Biochemist: The target is the archaeal molybdenum cofactor biosynthesis protein MoaE.

Target sequence: MGVHIRVVDENLDSNKLRRHIEEEGCGSIVSFVGLTRGVDEGNKVKRLEFDAWEEKLPEVLTKIANDAVSRFQVKSIVIAHRIGSVDPSQEIVCIHVGSTHRKEGFIACSWLIDELKKQAPLWKKEIRDDGEYWKSGLG

Starting binder: DDESDAFQEFMEKLGDVFDDDGDEDELEKLLSEFADEEEVELYYERYKEEDDDLIYDVYYIEIDWGSLFDGDDDDEEFVIDIYISVDDN

Predicted starting complex, target first:
């Protein structure tokens, strides 16, 4: 029950997702929420689109989260990532780490972000005023 | 990459601050030094939050660090919200 993975083509609600950690009874939560901020009047980035290997992505995120639990002795992890089209100011990704000891939550969260960048089968495309630009992976 | 390394070091330092019961003066110094060193805008706010019979001391840290996941010098910007919730009894 300690790992919750969500991959969806709809808005994320990081505060609502954090409740999975609270249901596990963790008193210390380290949270990371990534958002995109397109340029309002500058017209640089209008939105992002994420393509994914949809059958594989949840499996990869689950493995990464389980590895973090084992490595850092944290109690509970939520990883949620959005796929499809993401408008400005919407949440892209959120990670919640519930732990008994505060320090391990920070270390686990940082490690999770790094492993997500390295392993997740996700690709980001920027939709700008002057065209569409694929980025190489998440990092 | 250099930005990922800087973020990992920042999170380790945050962990050190909170390992010692969250000295807020030490936290604010760390945040100021990180913002200066990485040349990012950073917002910090502390508040209490109650959710379903739990009370959290929330350390909300917002970092406008546009290249963290991209690792590149693109025009894209991300706002990174770091929620640090601690059960205060």
């Amino acid at each position: 029950m300690g790992v919750h993975i969500r991959v969806v083509d709809e808005n994320l609600d990081s505060n609502k997702l954090r409740r999975h950690i609270e249901e596990e009874g963790c008193g210390s939560i380290v949270s990371f929420v990534g958002l995109t901020r397109g340029v309002d009047e500058g017209n640089k980035v209008k939105r992002l689109e994420f393509d994914a290997w949809e059958e594989k992505l949840p499996e990869v995120l689950t493995k990464i989260a389980n590895d973090a639990v084992s490595r850092f002795q944290v109690k509970s992890i939520v990883i949620a990532h959005r796929i499809g089209s993401v408008d400005p100011s919407q949440e892209i990704v959120c990670i919640h780490v519930g732990s008994t000891h505060r320090k391990e939550g920070f270390i686990a969260c940082s490690w999770l972000i790094d492993e997500l960048k390295k392993q997740a089968p996700l690709w980001k495309k920027e939709i700008r005023d002057d065209g569409e630009y694929w980025k190489s992976g998440l990092g | 990459d250099d930005e990922s390394d800087a973020f990992q070091e920042f999170m380790e330092k945050l962990g050190d601050v909170f390992d010692d019961d969250g000295d807020e003066d030490e936290l604010e110094k760390l945040l100021s030094e990180f913002a200066d060193e990485e040349e990012v805008e950073l917002y910090y706010e502390r508040y209490k939050e109650e959710d379903d019979d739990l009370i959290y001391d929330v350390y909300y840290i917002e970092i406008d660090w546009g290249s963290l996941f991209d690792g590149d010098d693109d025009d894209e910007e991300f706002v990174i919200d770091i929620y640090i919730s601690v059960d205060d009894n």

All structures and binding changes discussed here are computational predictions, not experimental observations.

What happens with methionine in place of the binder's Asp21 and asparagine in place of its Asp64?

Structural biologist: Affinity is expected to stay about the same, so the starting design remains the running best. Met21 rests against target Arg102, which the aspartate only grazes, while Asn64 gives up a faint contact with target Arg37.

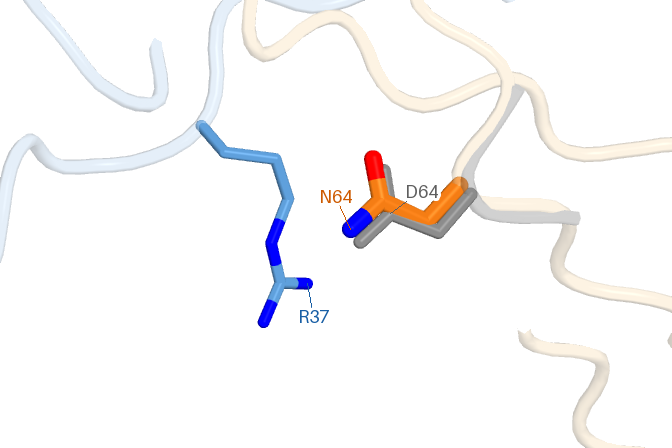
Asparagine in place of Asp64 near target Arg37, with the old side chain gray, the new one orange and target residues blue. Here and below, any dashes link polar atoms that lie close in one sampled model; only those that persist from model to model count as bonds in the text.

Biochemist: What about tryptophan in place of Met11 and valine in place of Leu14?

Structural biologist: This candidate is expected to reduce affinity. In the binder's first helix, Trp11 keeps methionine's contacts with target Phe106, Cys109 and Ser110 and adds Val30, Phe32 and Ile113, while Val14 still meets Phe106. The extra contacts don't explain the loss, though valine may destabilize the helix.

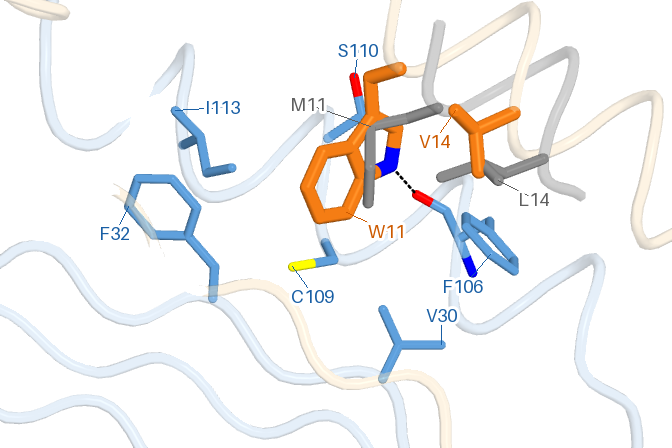
Tryptophan in place of Met11 and valine in place of Leu14, with target Phe32, Phe106 and Ile113.

Biochemist: And proline in place of Leu14, with glutamine in place of Glu49?

Structural biologist: A large reduction in affinity is expected. Position 14 lets go of target Phe106, position 49 loses its salt bridge to target Arg18, and the binder shifts. Proline probably disrupts the helix as well.

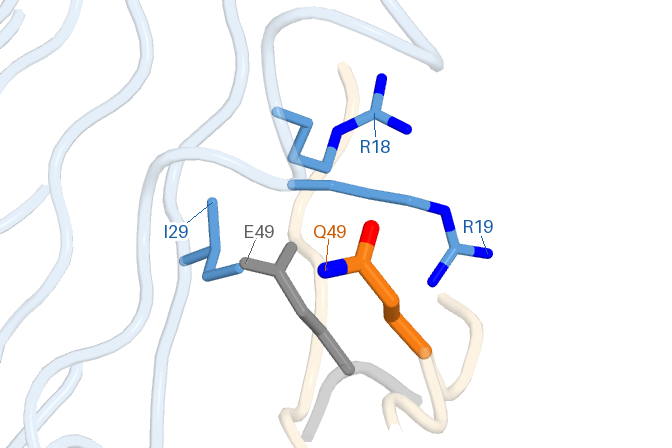
Glutamine in place of Glu49, with target Arg18, Arg19 and Ile29.

Biochemist: Suppose we have glutamine in place of Phe7 and Asp70, tyrosine in place of Asp16, and asparagine in place of Phe18?

Structural biologist: That is expected to reduce affinity sharply. Gln7 loses target Ile113, Asn18 loses target Phe106, and Tyr16 cannot keep the salt bridge to target Lys103. The binder moves, plausibly because small amides cover this hydrophobic surface poorly.

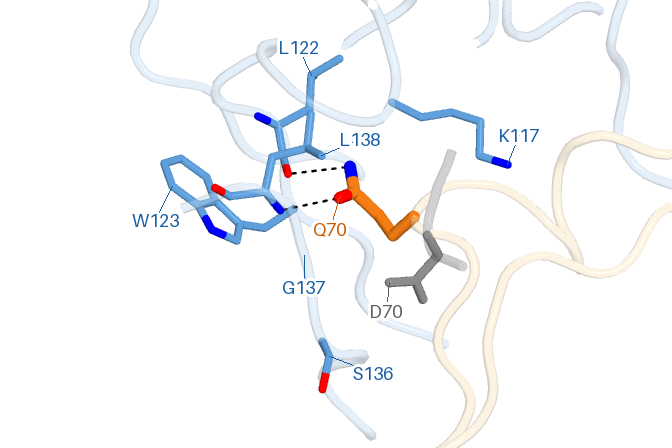
Glutamine in place of Asp70, with target Ser136, Gly137 and Leu138.

Biochemist: How about methionine in place of Glu76, leucine in place of Ile80 and Ile84, and asparagine in place of Ser85?

Structural biologist: These replacements are expected to enhance affinity, and all four enter the running best. Along the binder's third strand, Met76 trades a salt bridge with target Lys124 for packing against Gly34 and Ile92. Leu84 newly reaches target Ser28 and Arg102, Asn85 makes a backbone hydrogen bond with target Gly27, and position 80 stays marginal. The strand seems to fit more snugly, though no single replacement can take the credit.

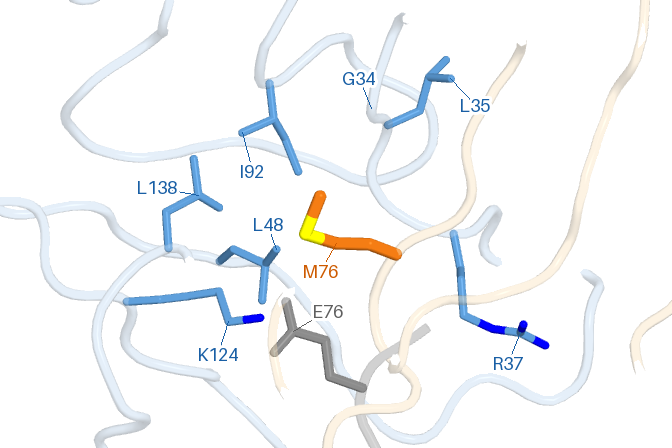
Methionine in place of Glu76, with target Gly34, Ile92 and Lys124.

Biochemist: What follows from tryptophan in place of Phe78, glutamine in place of Ile82, isoleucine in place of Leu84 and alanine in place of Asp88?

Structural biologist: Reduced affinity is expected. The binder shifts, and positions 78, 82 and 84 lose their hold on target Phe32, Phe106, Ser28 and Arg102. The former hydrophobic side chains probably help seat the strand.

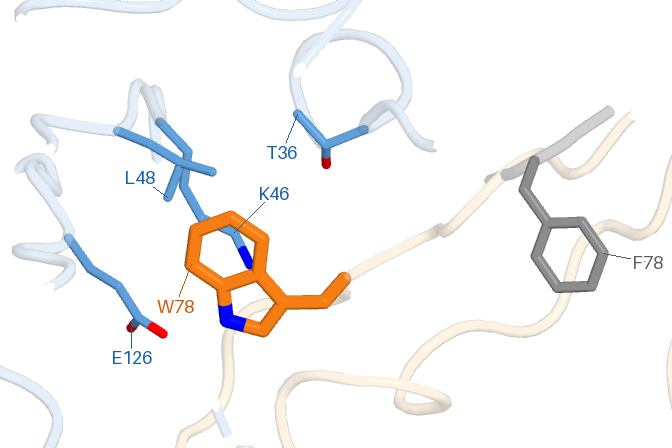
Tryptophan in place of Phe78, with target Thr36, Leu48 and Glu126.

Biochemist: And isoleucine in place of both Leu14 and Phe18?

Structural biologist: The pair is expected to reduce affinity. Ile14 still touches target Phe106. Ile18 keeps the backbone hydrogen bond to target Arg102 but lacks the ring's packing against Arg102 and Phe106, which may account for the loss.

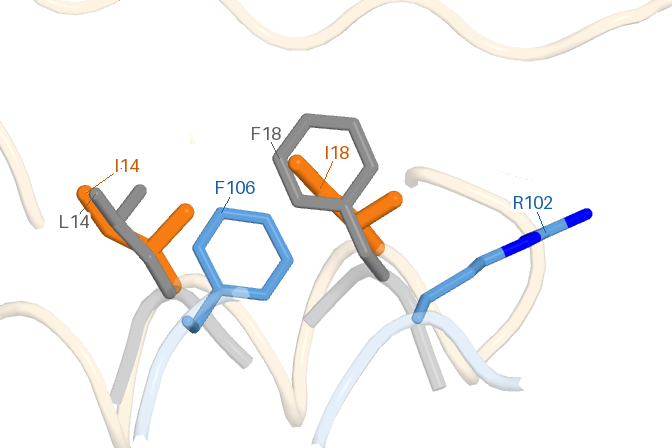
Isoleucine in place of Leu14 and Phe18, with target Arg102 and Phe106.

Biochemist: What of isoleucine in place of Leu54 and tyrosine in place of Leu68?

Structural biologist: Expected affinity hardly changes, so neither is kept. Ile54 eases away from target Glu22. In a binder loop, Tyr68 gains target Val93 and Ile113 but loses a backbone hydrogen bond to Lys117, perhaps an even trade.

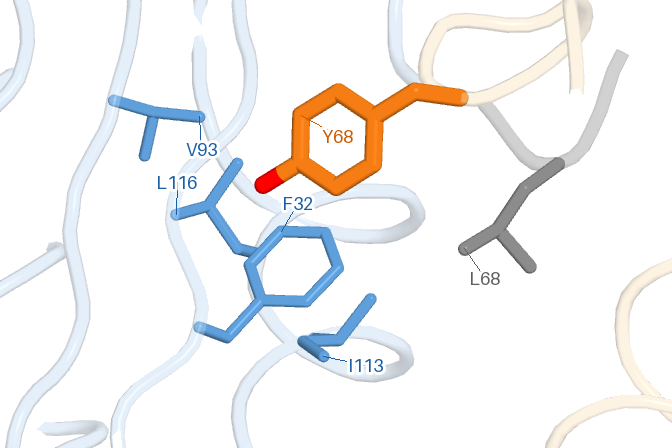
Tyrosine in place of Leu68, with target Phe32, Val93 and Ile113.

Biochemist: Take glycine in place of Asp21 and Asp75, proline in place of Asp64, and phenylalanine in place of Glu77.

Structural biologist: This is expected to leave affinity much the same, and the running best stands. Salt bridges to target Arg102, Arg37 and Lys124 disappear, while Phe77 lies against target Leu35, Thr36 and Arg37, possibly compensating.

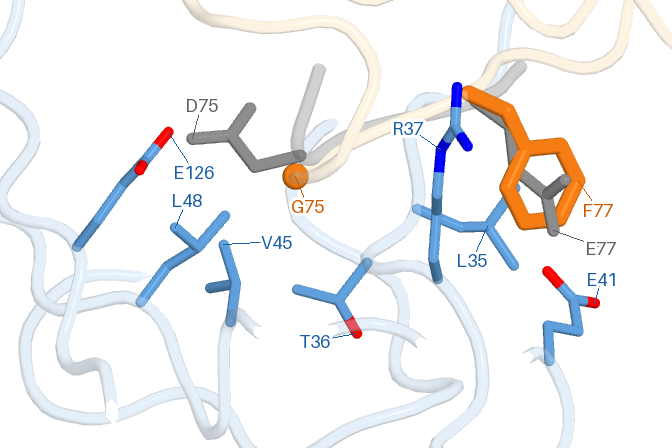
Glycine in place of Asp75 and phenylalanine in place of Glu77, with target Leu35, Thr36 and Arg37.

Biochemist: How does tyrosine in place of Asp1 fare with phenylalanine in place of Leu14?

Structural biologist: Together they are expected to reduce affinity greatly. Target Lys117 loses both its salt bridge to binder Asp1 and its hydrogen bond to binder Ser4. Phe14 still contacts target Phe106, although its bulk might unsettle the helix's fit.

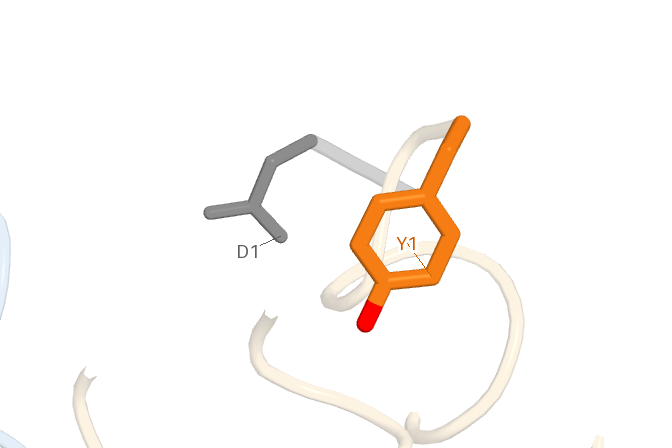
Tyrosine in place of Asp1, with no target residue close enough to show.

Biochemist: Consider asparagine in place of Asp1, leucine in place of Tyr56, lysine in place of Leu68 and tryptophan in place of Phe78.

Structural biologist: No appreciable affinity change is expected, so nothing carries forward. Positions 1, 56 and 68 disengage, but Trp78 keeps target Phe32 and adds Leu138. Binder Asp73 now pairs with target Lys117, perhaps standing in for the lost aspartate.

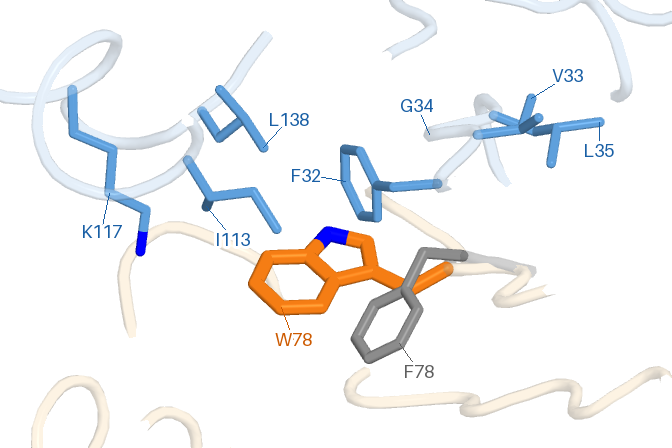
Tryptophan in place of Phe78, with target Phe32 and Leu138.

Biochemist: What about leucine in place of Phe7 and Phe78, with phenylalanine in place of Leu84 and Asn89?

Structural biologist: That candidate is expected to reduce affinity. The smaller Leu7 keeps target Ile113 but misses Phe32 and Ser110, and Phe89 forfeits hydrogen bonds to target Gly27 and Arg102. Either loss could matter; positions 78 and 84 keep their partners.

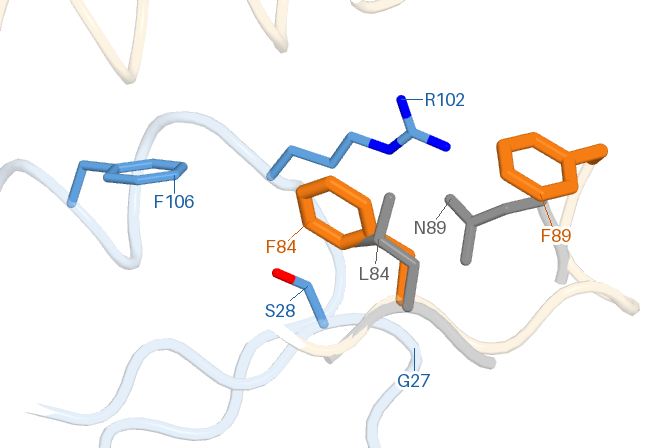
Phenylalanine in place of Leu84 and Asn89, with target Gly27, Ser28 and Arg102.

Biochemist: And isoleucine in place of Met11, serine in place of Tyr56, asparagine in place of Asp70 and valine in place of Asp75?

Structural biologist: The expectation is reduced affinity. Ile11 loses target Cys109, Ser56 falls short of target Glu22 and Ile29, and Val75 cannot pair with target Lys124. Asn70's new hydrogen bond to target Ser136 apparently doesn't compensate.

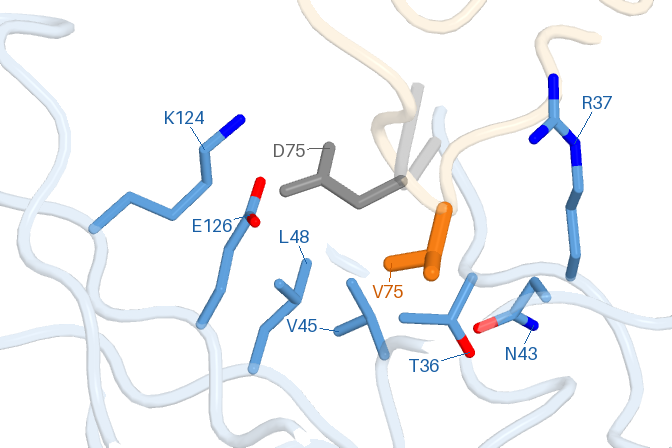
Valine in place of Asp75, with target Val45, Leu48 and Lys124.

Biochemist: Suppose there is glutamate in place of Leu14 and isoleucine in place of Phe18?

Structural biologist: Affinity is expected to be greatly reduced. Both still touch target Phe106, but binder Asp1 and Ser4 lose target Lys117. This differs from the milder double-isoleucine candidate only at position 14, suggesting that a charge beside that aromatic ring is costly.

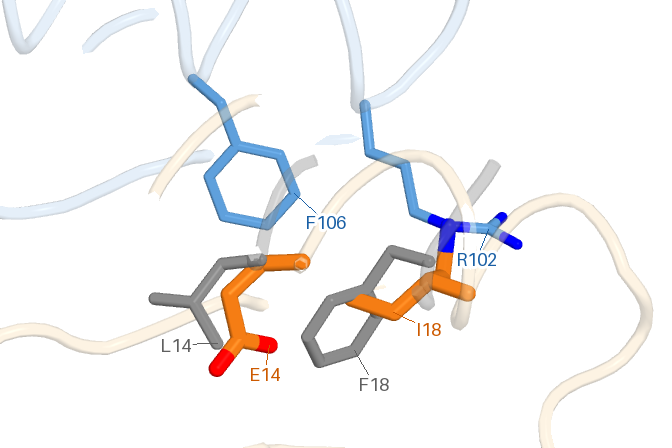
Glutamate in place of Leu14 and isoleucine in place of Phe18, with target Arg102 and Phe106.

Biochemist: What comes of aspartate in place of Glu12 and Glu49, plus tyrosine in place of Phe78 and Asn85?

Structural biologist: They are expected to reduce affinity substantially. Asp12 gains a salt bridge to target Lys103, and both tyrosines add contacts. However, the shorter Asp49 misses target Arg18, and binder Asp1 and Ser4 release target Lys117, losses that may outweigh the gains.

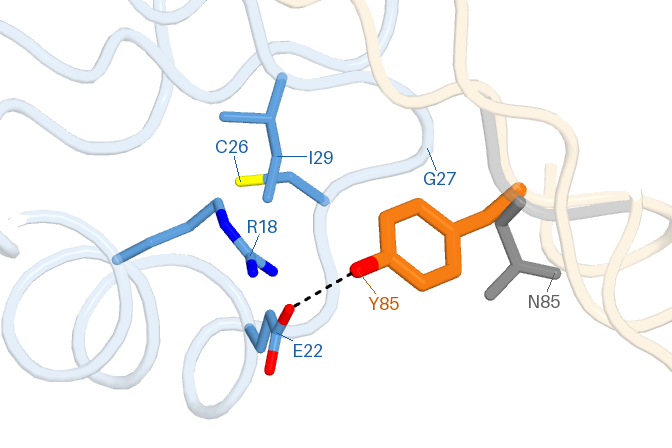
Tyrosine in place of Asn85, with target Glu22, Gly27 and Ile29.

Biochemist: How about tyrosine in place of Phe7, tryptophan in place of Phe18, leucine in place of Phe78 and arginine in place of Asn85?

Structural biologist: A steep reduction in affinity is expected. Tyr7 loses target Ser110, and Trp18 loses the backbone hydrogen bond to target Arg102, while positions 78 and 85 keep their contacts. The larger aromatics may fit less well along the helix.

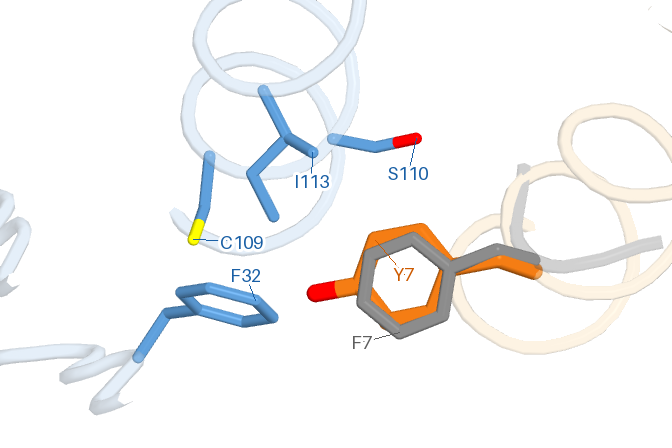
Tyrosine in place of Phe7, with target Phe32, Ser110 and Ile113.

Biochemist: And alanine in place of Asp75, with asparagine in place of Leu80?

Structural biologist: This pair is expected to reduce affinity. The binder shifts, and Ala75 loses target Arg37, Val45, Leu48 and Lys124. Since glycine at 75 is tolerated in another combination, the polar Asn80 may contribute, despite only brushing the target.

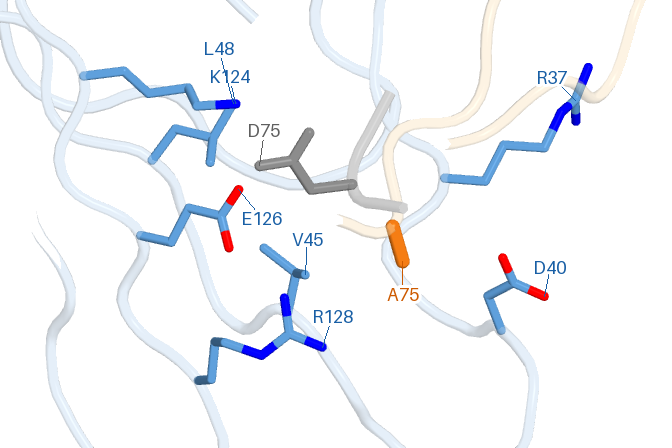
Alanine in place of Asp75, with target Arg37, Asp40 and Lys124.

Biochemist: What about tyrosine in place of Glu77 and isoleucine in place of Asp81?

Structural biologist: These are expected to enhance affinity, and both join the running best. Backbone hydrogen bonds to target Leu35 and Ser31 persist, while Tyr77 adds packing against target Leu35, Thr36 and Arg37. Ile81 adds no contact but may stabilize the strand. Phe77 makes similar contacts in an earlier candidate without a net gain, so the ring alone cannot be credited.

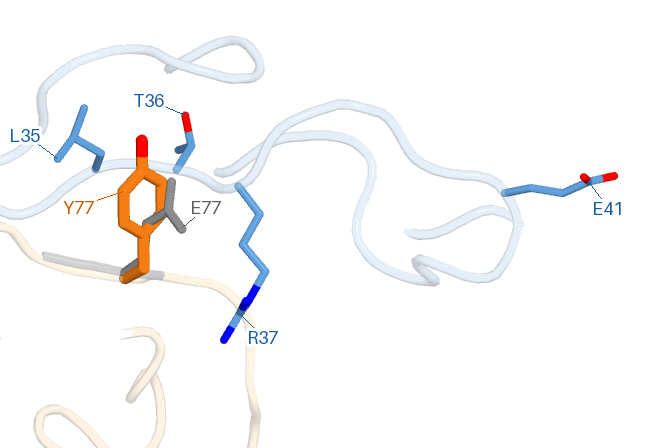
Tyrosine in place of Glu77, with target Leu35, Thr36 and Arg37.

Biochemist: And threonine in place of Asp73, aspartate in place of Met76, tyrosine in place of Phe78 and tryptophan in place of Ile82?

Structural biologist: That combination is expected to reduce affinity severely. Thr73 loses salt bridges to target Arg128 and Lys135, and Asp76 exchanges packing against target Leu48 and Ile92 for a salt bridge to Lys124. Tyr78 keeps target Phe32, and Trp82 adds contacts, apparently without offsetting those losses.

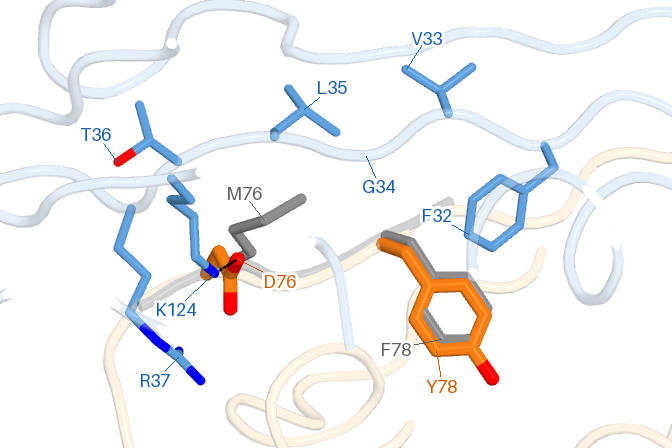
Aspartate in place of Met76 and tyrosine in place of Phe78, with target Phe32, Arg37 and Lys124.

Biochemist: Which design is best overall?

Structural biologist: The one carrying Met76, Tyr77, Leu80, Ile81, Leu84 and Asn85, all in the third strand. Together they are expected to enhance affinity over the start, and the interface is predicted with confidence.

Final binder: DDESDAFQEFMEKLGDVFDDDGDEDELEKLLSEFADEEEVELYYERYKEEDDDLIYDVYYIEIDWGSLFDGDDDDMYFVLIIYLNVDDN

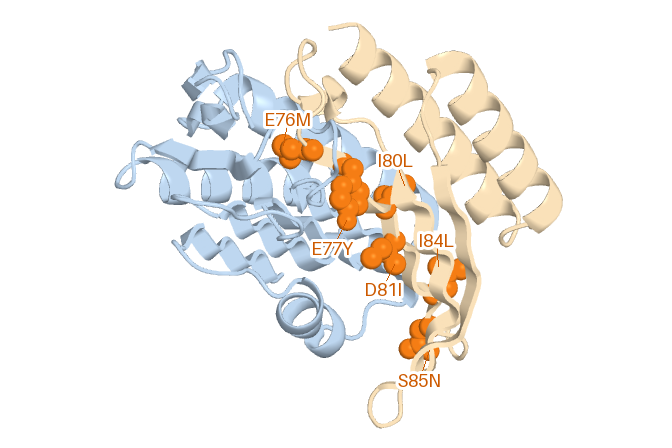
The final complex, with the target pale blue, the binder pale orange and side chains that differ from the start as orange spheres.

Biochemist: So what does this target want from a binder?

Structural biologist: The predictions favor a strand whose backbone pairs with the target from Gly27 to Leu35. On that binder strand, they favor methionine at 76, aromatics at 77 and 78, and aliphatic residues at 80, 81, 82 and 84. Alongside it, binder Phe7, Met11, Leu14 and Phe18 cover the hydrophobic patch around target Phe32, Phe106 and Ile113. Acidic binder residues, including Asp1, Glu49, Asp73 and Asp75, meet the surrounding lysines and arginines.

The predictions argue against resizing those four helix side chains, putting charge or proline at 14, making the hydrophobic strand positions polar, or removing salt bridges without compensation. Because the replacements come in groups, these preferences are mostly inferences, and extra contacts alone do not guarantee higher predicted affinity.